The target is a bacterial polymerase beta nucleotidyltransferase domain-containing protein.

Target sequence: MPEGSSNNGRKKKEKKEVLRPLVHSLREALGENLVALVLFGSRARGERRRASDWDIFVLARSLPDSPMKRYGRLRSLSKEEPEGGVSFLAKTQTEFEEGFPSFYLDLALDGVILYDSDGYMDSKLRRIREIIKETGLKRERIPGGFFWDWKKYPGPDWEIRWKGFEVGG

Starting minibinder: QEYLDYLFNELRQEVYSFRPRPKGEEAKRELRDLIRRLEALYRRFQRSGSSKAGDVKRVLDFLRRKLRRIRRRQ

Folding the sequences together gives this model.
């Protein structure tokens, strides 16, 4: 173990180094509007190498309401893209807290936090992991991605929210 | 090309907004609509000669498999 630099730790450091110019550009342009940046998808999991985009979740206090303006804004800020290119998913804090799509479950398991204002994102990802444990949801790999299913099916009337998991009508 | 990339980005965001297994019929309707829109977009990427046509195809095939899984659980 004296030669045991973690291969996992080295790969994580390499991903953060590759993305450092992009993170710097986004932080400069967005300033205090930027709440968090999270790498997700196959690159966060260490499964893709060259052909796939870098999937970046952008959380901000405000973003343009128009989807085209939002896309254009983020594209203009991504001048320092790594090889493979970048795909953005963006939400305001309000949008992030309004719902609980299955994407959040993947984010909590796979996400690599690149920037986190005041620990907000770390706290939210921990909360999602608590909810996963509470629900007994399990993730199954299928060709091309993941499918979330129940270890113990709770019946037809269930809901998952930030407050927790509820069963019954 | 830039416009096609924007459209693909928008559809990807809808895929990411998909809720965990709600009612089966609602989920099936939403998936079928997304699949139809991705099929049309895939054809546009193919006609444009874009190297990203394969990426669109992979998302499309993933949604088809997901729909099949939801149908079996009903």
């Amino acid at each position: 173990m004296p030669e045991g630099s973690s291969n996992n730790g080295r790969k994580k450091k390499e991903k953060k180094e590759v993305l450092r110019p992009l993170v710097h550009s986004l932080r400069e342009a967005l300033g205090e509007n930027l709440v968090a940046l999270v790498l997700f998808g196959s690159r966060a999991r260490g499964e893709r190498r060259r052909a796939s985009d870098w999937d970046i979740f952008v959380l901000a206090r405000s973003l343009p309401d128009s989807p085209m303006k939002r896309y254009g804004r983020l594209r203009s800020l991504s001048k320092e893209e790594p090889e493979g290119g970048v795909s953005f998913l963006a939400k305001t804090q309000t949008e992030f807290e309004e719902g609980f799509p299955s994407f959040y479950l993947d984010l909590a398991l796979d996400g690599v936090i690149l920037y986190d204002s005041d620990g907000y994102m770390d706290s939210k990802l921990r909360r999602i992991r608590e909810i996963i444990k509470e629900t007994g949801l399990k993730r199954e790999r299928i060709p091309g991605g993941f499918f979330w299913d129940w270890k113990k099916y709770p019946g037809p009337d269930w809901e998952i929210r930030w407050k927790g998991f509820e069963v019954g009508g | 090309q830039e416009y096609l990339d924007y459209l693909f980005n928008e559809l990807r965001q809808e895929v990411y907004s998909f809720r965990p297994r709600p009612k089966g019929e609602e989920a099936k309707r939403e998936l079928r609509d997304l699949i139809r829109r991705l099929e049309a977009l895939y054809r546009r990427f193919q006609r444009s000669g874009s190297s990203k046509a394969g990426d669109v195809k992979r998302v499309l095939d993933f949604l088809r498999r997901k729909l099949r899984r939801i149908r079996r659980r009903q």

Every structure here, and every gain or loss in binding, is computed rather than measured.

What happens when the binder's phenylalanine 62, which rests against the target's Ile142, Gly144 and Gly145, changes to lysine? The candidate is predicted to bind much more weakly, and the starting design remains the incumbent. No reliable complex emerges. Glycines leave backbone exposed, and a flat ring may cover it better than a flexible, charged chain does in this design.

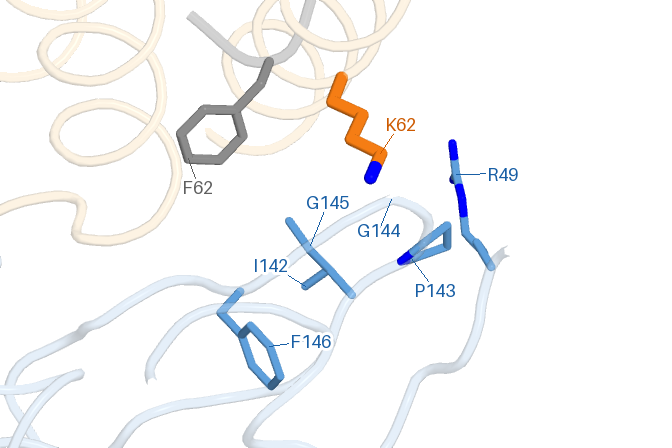
Phenylalanine 62 to lysine beside the target's Ile142 to Phe146, with the old side chain gray, the new one orange and target residues blue. The close-ups each come from a single predicted structure, whose polar contacts are dashed; the discussion ignores those that don't recur across predictions.

What about phenylalanine 62 to methionine, together with tyrosine 6 to tryptophan? The tyrosine lies against the target's Pro67, Met68 and Tyr71 and hydrogen-bonds to the Met68 backbone. This pair underperforms badly in silico, with no trustworthy placement. Both new residues are hydrophobic, so shape may be the difficulty, at either position.

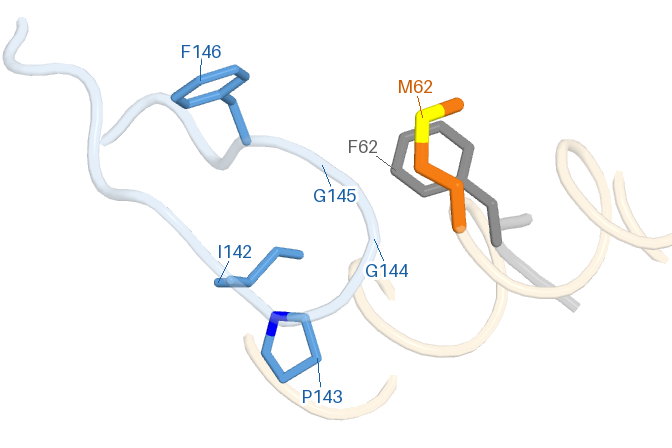
Phenylalanine 62 to methionine beside the target's Ile142 to Phe146.

How do arginine 12 to methionine, proline 20 to alanine and arginine 65 to asparagine fare? On the target, Arg12 forms a salt bridge with Asp55 and a hydrogen bond with Ser87; Pro20 nestles against Pro101, Ser102, Leu105 and Trp158; and Arg65 touches Pro143 and bonds to its backbone. Much weaker binding is predicted, and the position of the binder becomes uncertain. Losing a charge pair or a rigid ring could each be costly.

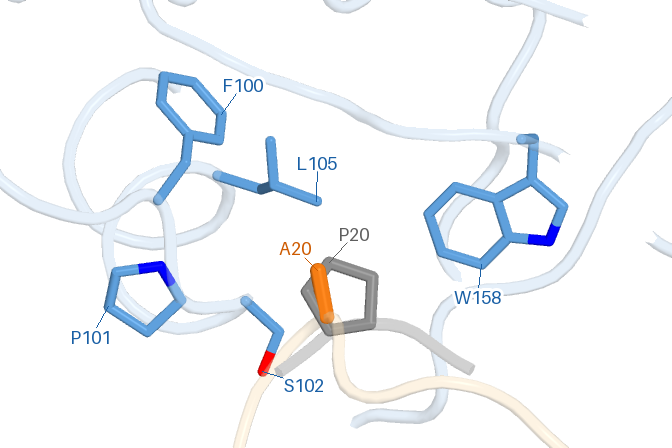
Proline 20 to alanine, overlaid on the earlier pose, near the target's Pro101, Ser102, Leu105 and Trp158.

What if we combine tyrosine 16 to phenylalanine, proline 20 to isoleucine and phenylalanine 62 to tyrosine? We know the latter two sites; Tyr16 sits against the target's Phe40, Leu89 and Phe103. The candidate greatly underperforms in silico and finds no dependable binding mode. The aromatic swaps differ only by a hydroxyl, while isoleucine frees the loop backbone, but their effects cannot be separated.

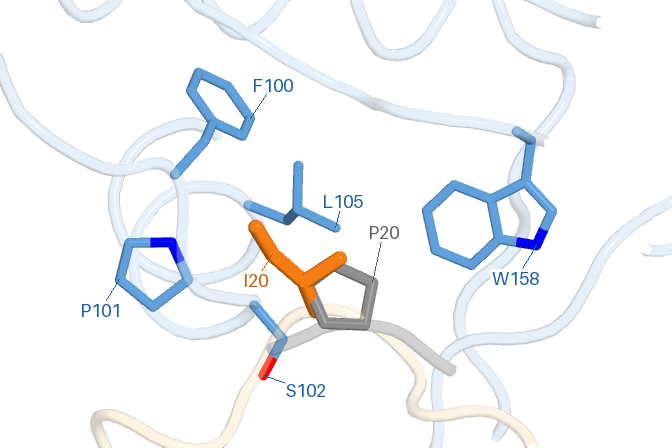
Proline 20 to isoleucine, overlaid on the earlier pose, near the target's Pro101, Ser102, Leu105 and Trp158.

What does arginine 65 to alanine do alone, given the arginine's hydrogen bond to the target's Pro143? It is predicted to bind more tightly and becomes the incumbent. Ala65 fits against Ile142 and Pro143, and the binder's Arg69 gains a salt bridge with the target's Asp149. A small nonpolar side chain probably lets the helix settle against this hydrophobic turn.

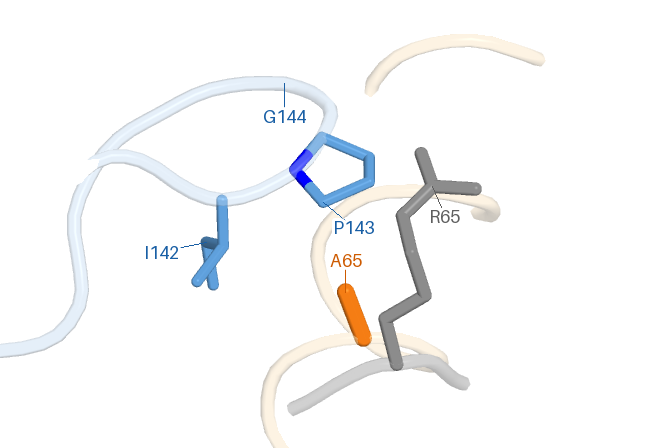
Arginine 65 to alanine beside the target's Ile142, Pro143 and Gly144.

How about tyrosine 16 to proline with proline 20 to glutamate? Tyr16 still covers the target's Phe40, Leu89 and Phe103, while Pro20 now meets Ser102, Trp158 and Ile160. Predicted binding is far weaker. The binder docks differently, with Pro16 only grazing Ser102 and Glu20 grazing Tyr153. Proline can disrupt a helix, and glutamate is an unlikely match for a largely nonpolar pocket.

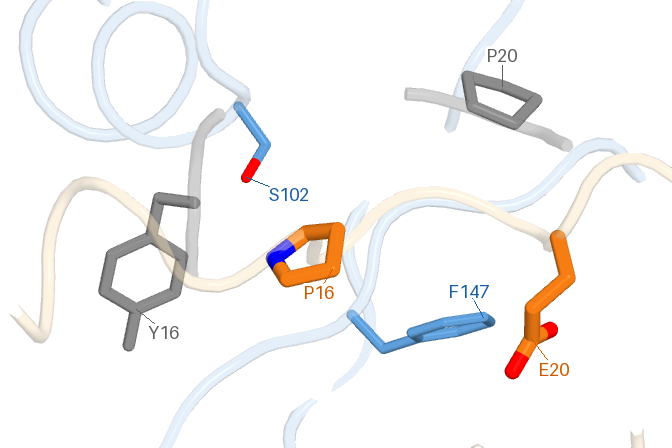
Proline 20 to glutamate and tyrosine 16 to proline near the target's Ser102 and Phe147, with the old binder overlaid on the new pose.

What follows from aspartate 5 to asparagine, at a residue that brushes the target's Tyr71? The candidate underperforms heavily in silico, yielding no credible complex. So faint a contact does not explain the result.

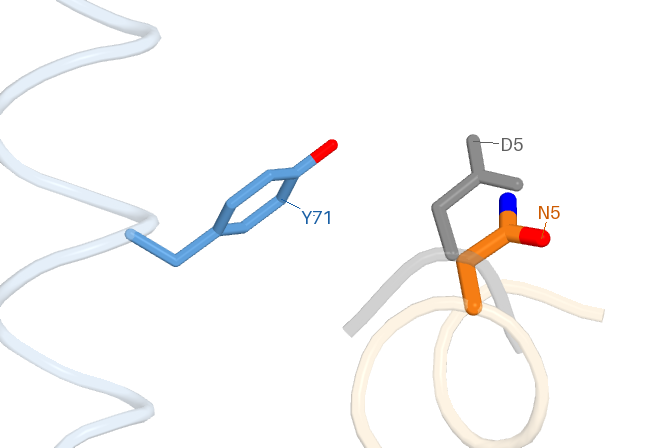
Aspartate 5 to asparagine near the target's Tyr71.

And arginine 37 to lysine with phenylalanine 62 to histidine? Arg37 has no consistent contact with the target, while Phe62 covers the Ile142 loop. This candidate is predicted to bind much more weakly and cannot be placed reliably. The smaller, more polar ring is a plausible cause, though the lysine could matter too.

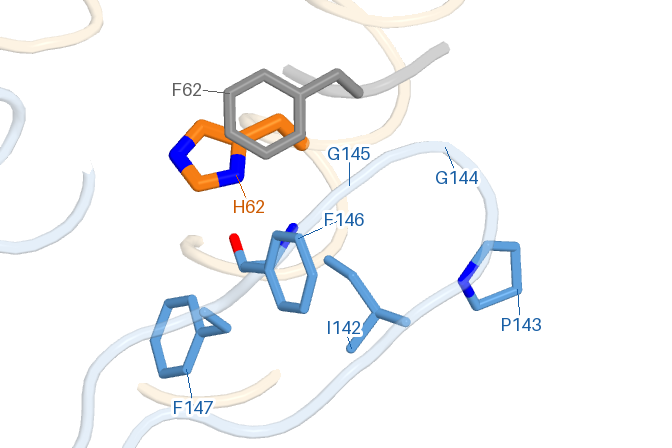
Phenylalanine 62 to histidine beside the target's Ile142 to Phe147.

What do we get from glutamine 13 to valine, proline 22 to isoleucine and arginine 73 to lysine? On the target, Gln13 skims Phe88, Leu89 and Ala90, Pro22 leans on Trp158, and Arg73 pairs with Asp149. The trio underperforms by a wide margin in silico. Val13 meets Leu89, Ile22 reaches Phe147, Trp148 and Trp150, and Lys73 keeps the salt bridge. However, the binder's Tyr3 leaves Met68, its Tyr6 leaves Tyr71, and its Arg69 releases Asp149, so local gains seem to cost contacts elsewhere.

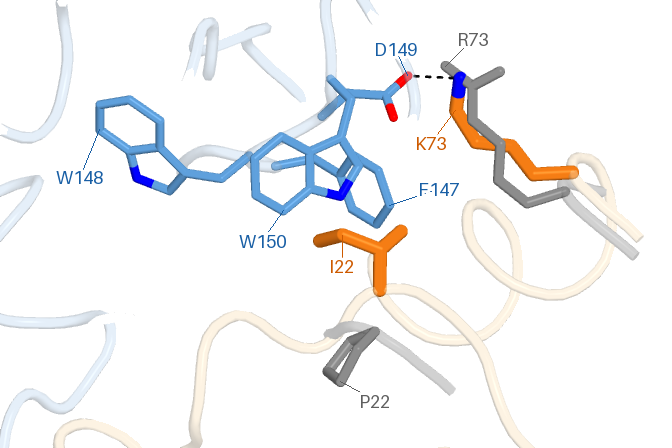
Proline 22 to isoleucine and arginine 73 to lysine near the target's Phe147 to Trp150, with the old binder overlaid on the new pose.

What of aspartate 5 to tyrosine, tyrosine 6 to leucine and phenylalanine 18 to asparagine? Asp5 and Tyr6 face the target helix bearing Tyr71, and Phe18 hydrogen-bonds to Ser102 through its backbone. The prediction is weaker binding, in a different pose. Tyr5 lands on the target's Phe40 and Phe103, Leu6 on Leu89 and Phe103, and Asn18 bonds to Asp149 and the Trp150 backbone. These contacts apparently do not replace the original anchors.

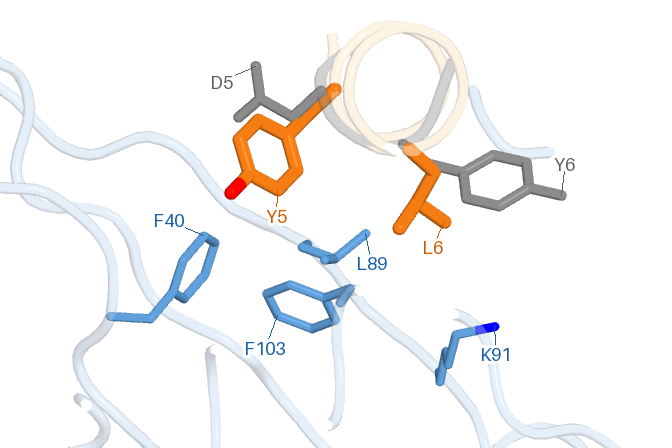
Tyrosine 6 to leucine and aspartate 5 to tyrosine near the target's Phe40, Leu89 and Phe103, with the old binder overlaid on the new pose.

How does tyrosine 6 to phenylalanine combine with glutamine 13 to asparagine? The tyrosine covers the target's Pro67, Met68 and Tyr71, and the glutamine hardly reaches the Leu89 strand. The candidate outperforms the incumbent in silico and replaces it. Phe6 keeps the same partners, suggesting that the hydroxyl is dispensable, and Asn13 settles onto Leu89. Either may supply the gain, which comes despite the binder's Ala65 slipping off Ile142 and its Arg58 approaching the target's like-charged Arg49.

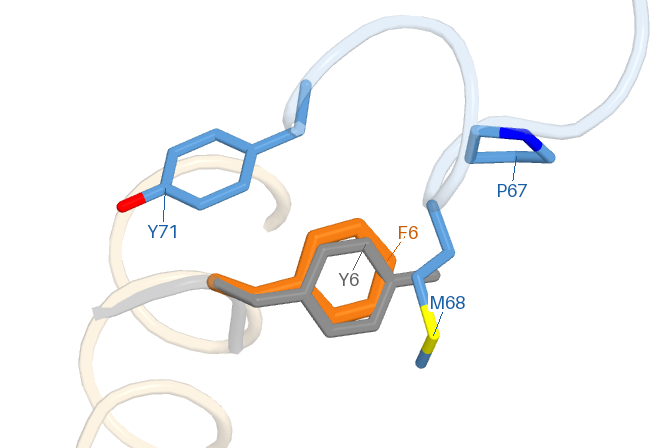
Tyrosine 6 to phenylalanine beside the target's Pro67, Met68 and Tyr71.

What happens with glutamate 2 to serine, asparagine 13 to valine and isoleucine 70 to leucine? These residues respectively graze the target's Tyr71, rest on Leu89 and press against Phe147. The candidate is predicted to bind far more weakly. Ser2 remains marginal and Val13 adds Pro101 and Phe103, but Leu70 has no lasting contact. Losing Phe147 there may matter, although valine at 13 has now featured in both this setback and an earlier one.

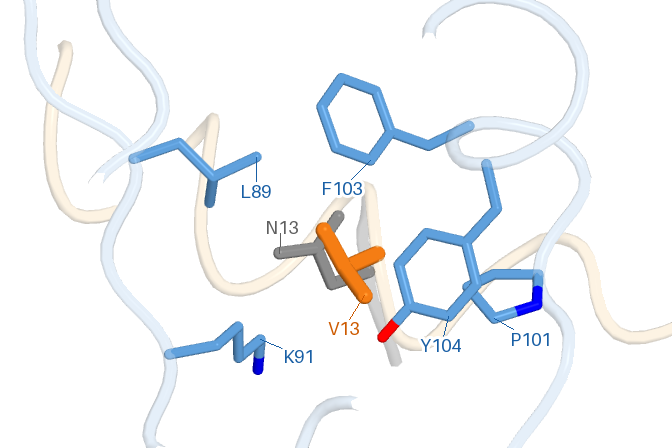
Asparagine 13 to valine near the target's Leu89, Pro101 and Phe103, with the old binder overlaid on the new pose.

What about glutamate 10 to phenylalanine, where the glutamate just reaches the target's Pro67? It underperforms in silico. The ring does lie against Pro67, and the binder's Asn13 gains a hydrogen bond to the target's Phe88 backbone, so the contacts leave the decline unexplained.

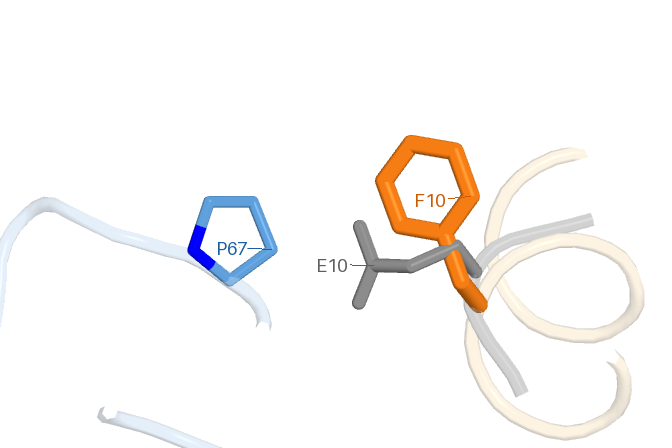
Glutamate 10 to phenylalanine beside the target's Pro67.

Where do phenylalanine 18 to leucine, phenylalanine 62 to lysine and arginine 69 to leucine take us? On the target, Phe18 bonds to Ser102, Phe62 covers the Ile142 loop, and Arg69 touches Phe147 while pairing with Glu140 and Asp149. Tighter binding is predicted, making this the incumbent. Leu18 preserves the backbone bonds, Lys62 keeps the ring's partners, and Leu69 retains Phe147 without the salt bridges. The binder's Arg21 also reaches Asp149, and its Lys23 engages Trp158. Lysine 62 fared poorly alone, so its effect evidently depends on the surrounding sequence; perhaps removing positive charges at 65 and 69 makes it tolerable.

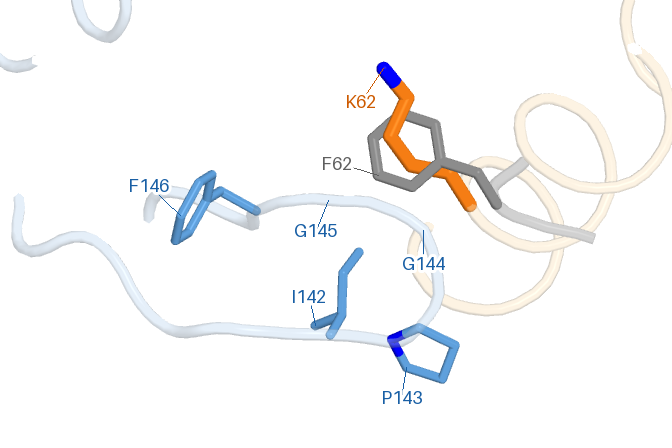
Phenylalanine 62 to lysine beside the target's Ile142 to Phe146.

How do arginine 12 to lysine and proline 20 to leucine compare? Arg12 bonds to the target's Ser87, and Pro20 sits among Phe100, Pro101, Ser102, Leu105 and Ile160. The pair is predicted to bind more weakly and is not kept. Lys12 holds Ser87 and adds a salt bridge to the target's Asp55, while Leu20 contacts Ser102, Leu137 and Trp158. The binder's Arg19 loses Glu159, and its Arg21 loses Phe147 and Asp149, suggesting that proline helps position the loop.

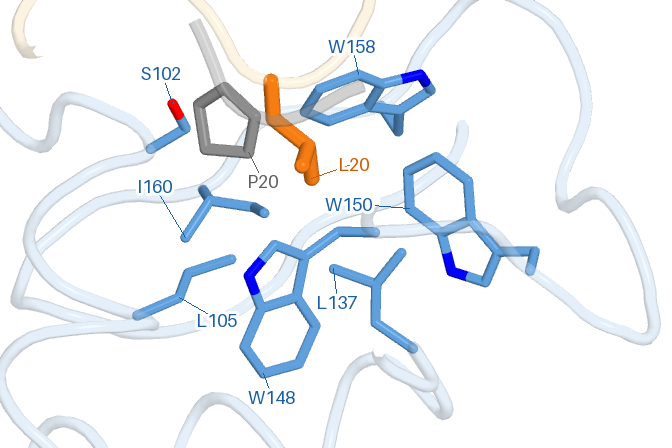
Proline 20 to leucine near the target's Ser102, Leu137 and Trp158.

The best design overall carries Phe6, Asn13, Leu18, Lys62, Ala65 and Leu69, and greatly outperforms the starting design in silico.

Final sequence: QEYLDFLFNELRNEVYSLRPRPKGEEAKRELRDLIRRLEALYRRFQRSGSSKAGDVKRVLDKLRAKLRLIRRRQ

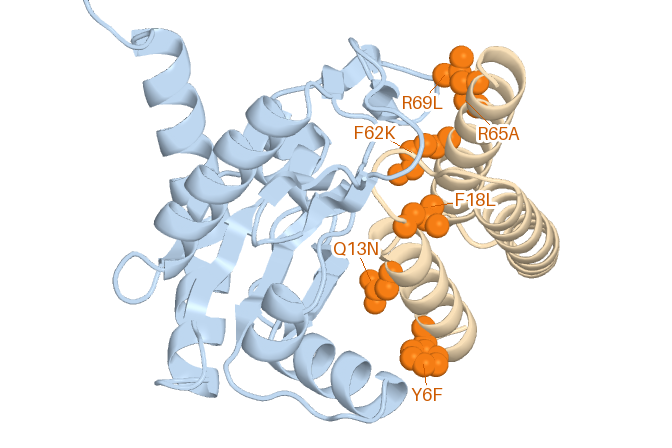
The final complex, with the target pale blue, the binder pale orange and side chains that differ from the start as orange spheres.

What, then, does this target want? On the binder's first helix, the predictions favor phenylalanine at 6 against the target's Pro67, Met68 and Tyr71, and tyrosine at 16 against Phe40, Leu89 and Phe103. Between them, Arg12 bonds to Ser87 and Asn13 rests on Leu89. In the binder's loop, they favor backbone bonds from position 18 to Ser102, proline at 20, and basic residues at 19, 21 and 23 facing Asp149 and Glu159. On its third helix, they favor a small residue at 65 against Pro143, hydrophobic residues at 69 and 70 against Phe147, and arginine at 73 for Glu140 and Asp149. Position 62 covers the Ile142 loop, with lysine succeeding only alongside other substitutions.

The predictions discourage removing Asp5 or placing phenylalanine at 10. Every candidate that replaces Tyr16 or Pro20, or puts valine at 13, also underperforms in silico, though none tests those substitutions alone. Above all, they disfavor new contacts that come at the expense of the existing anchors.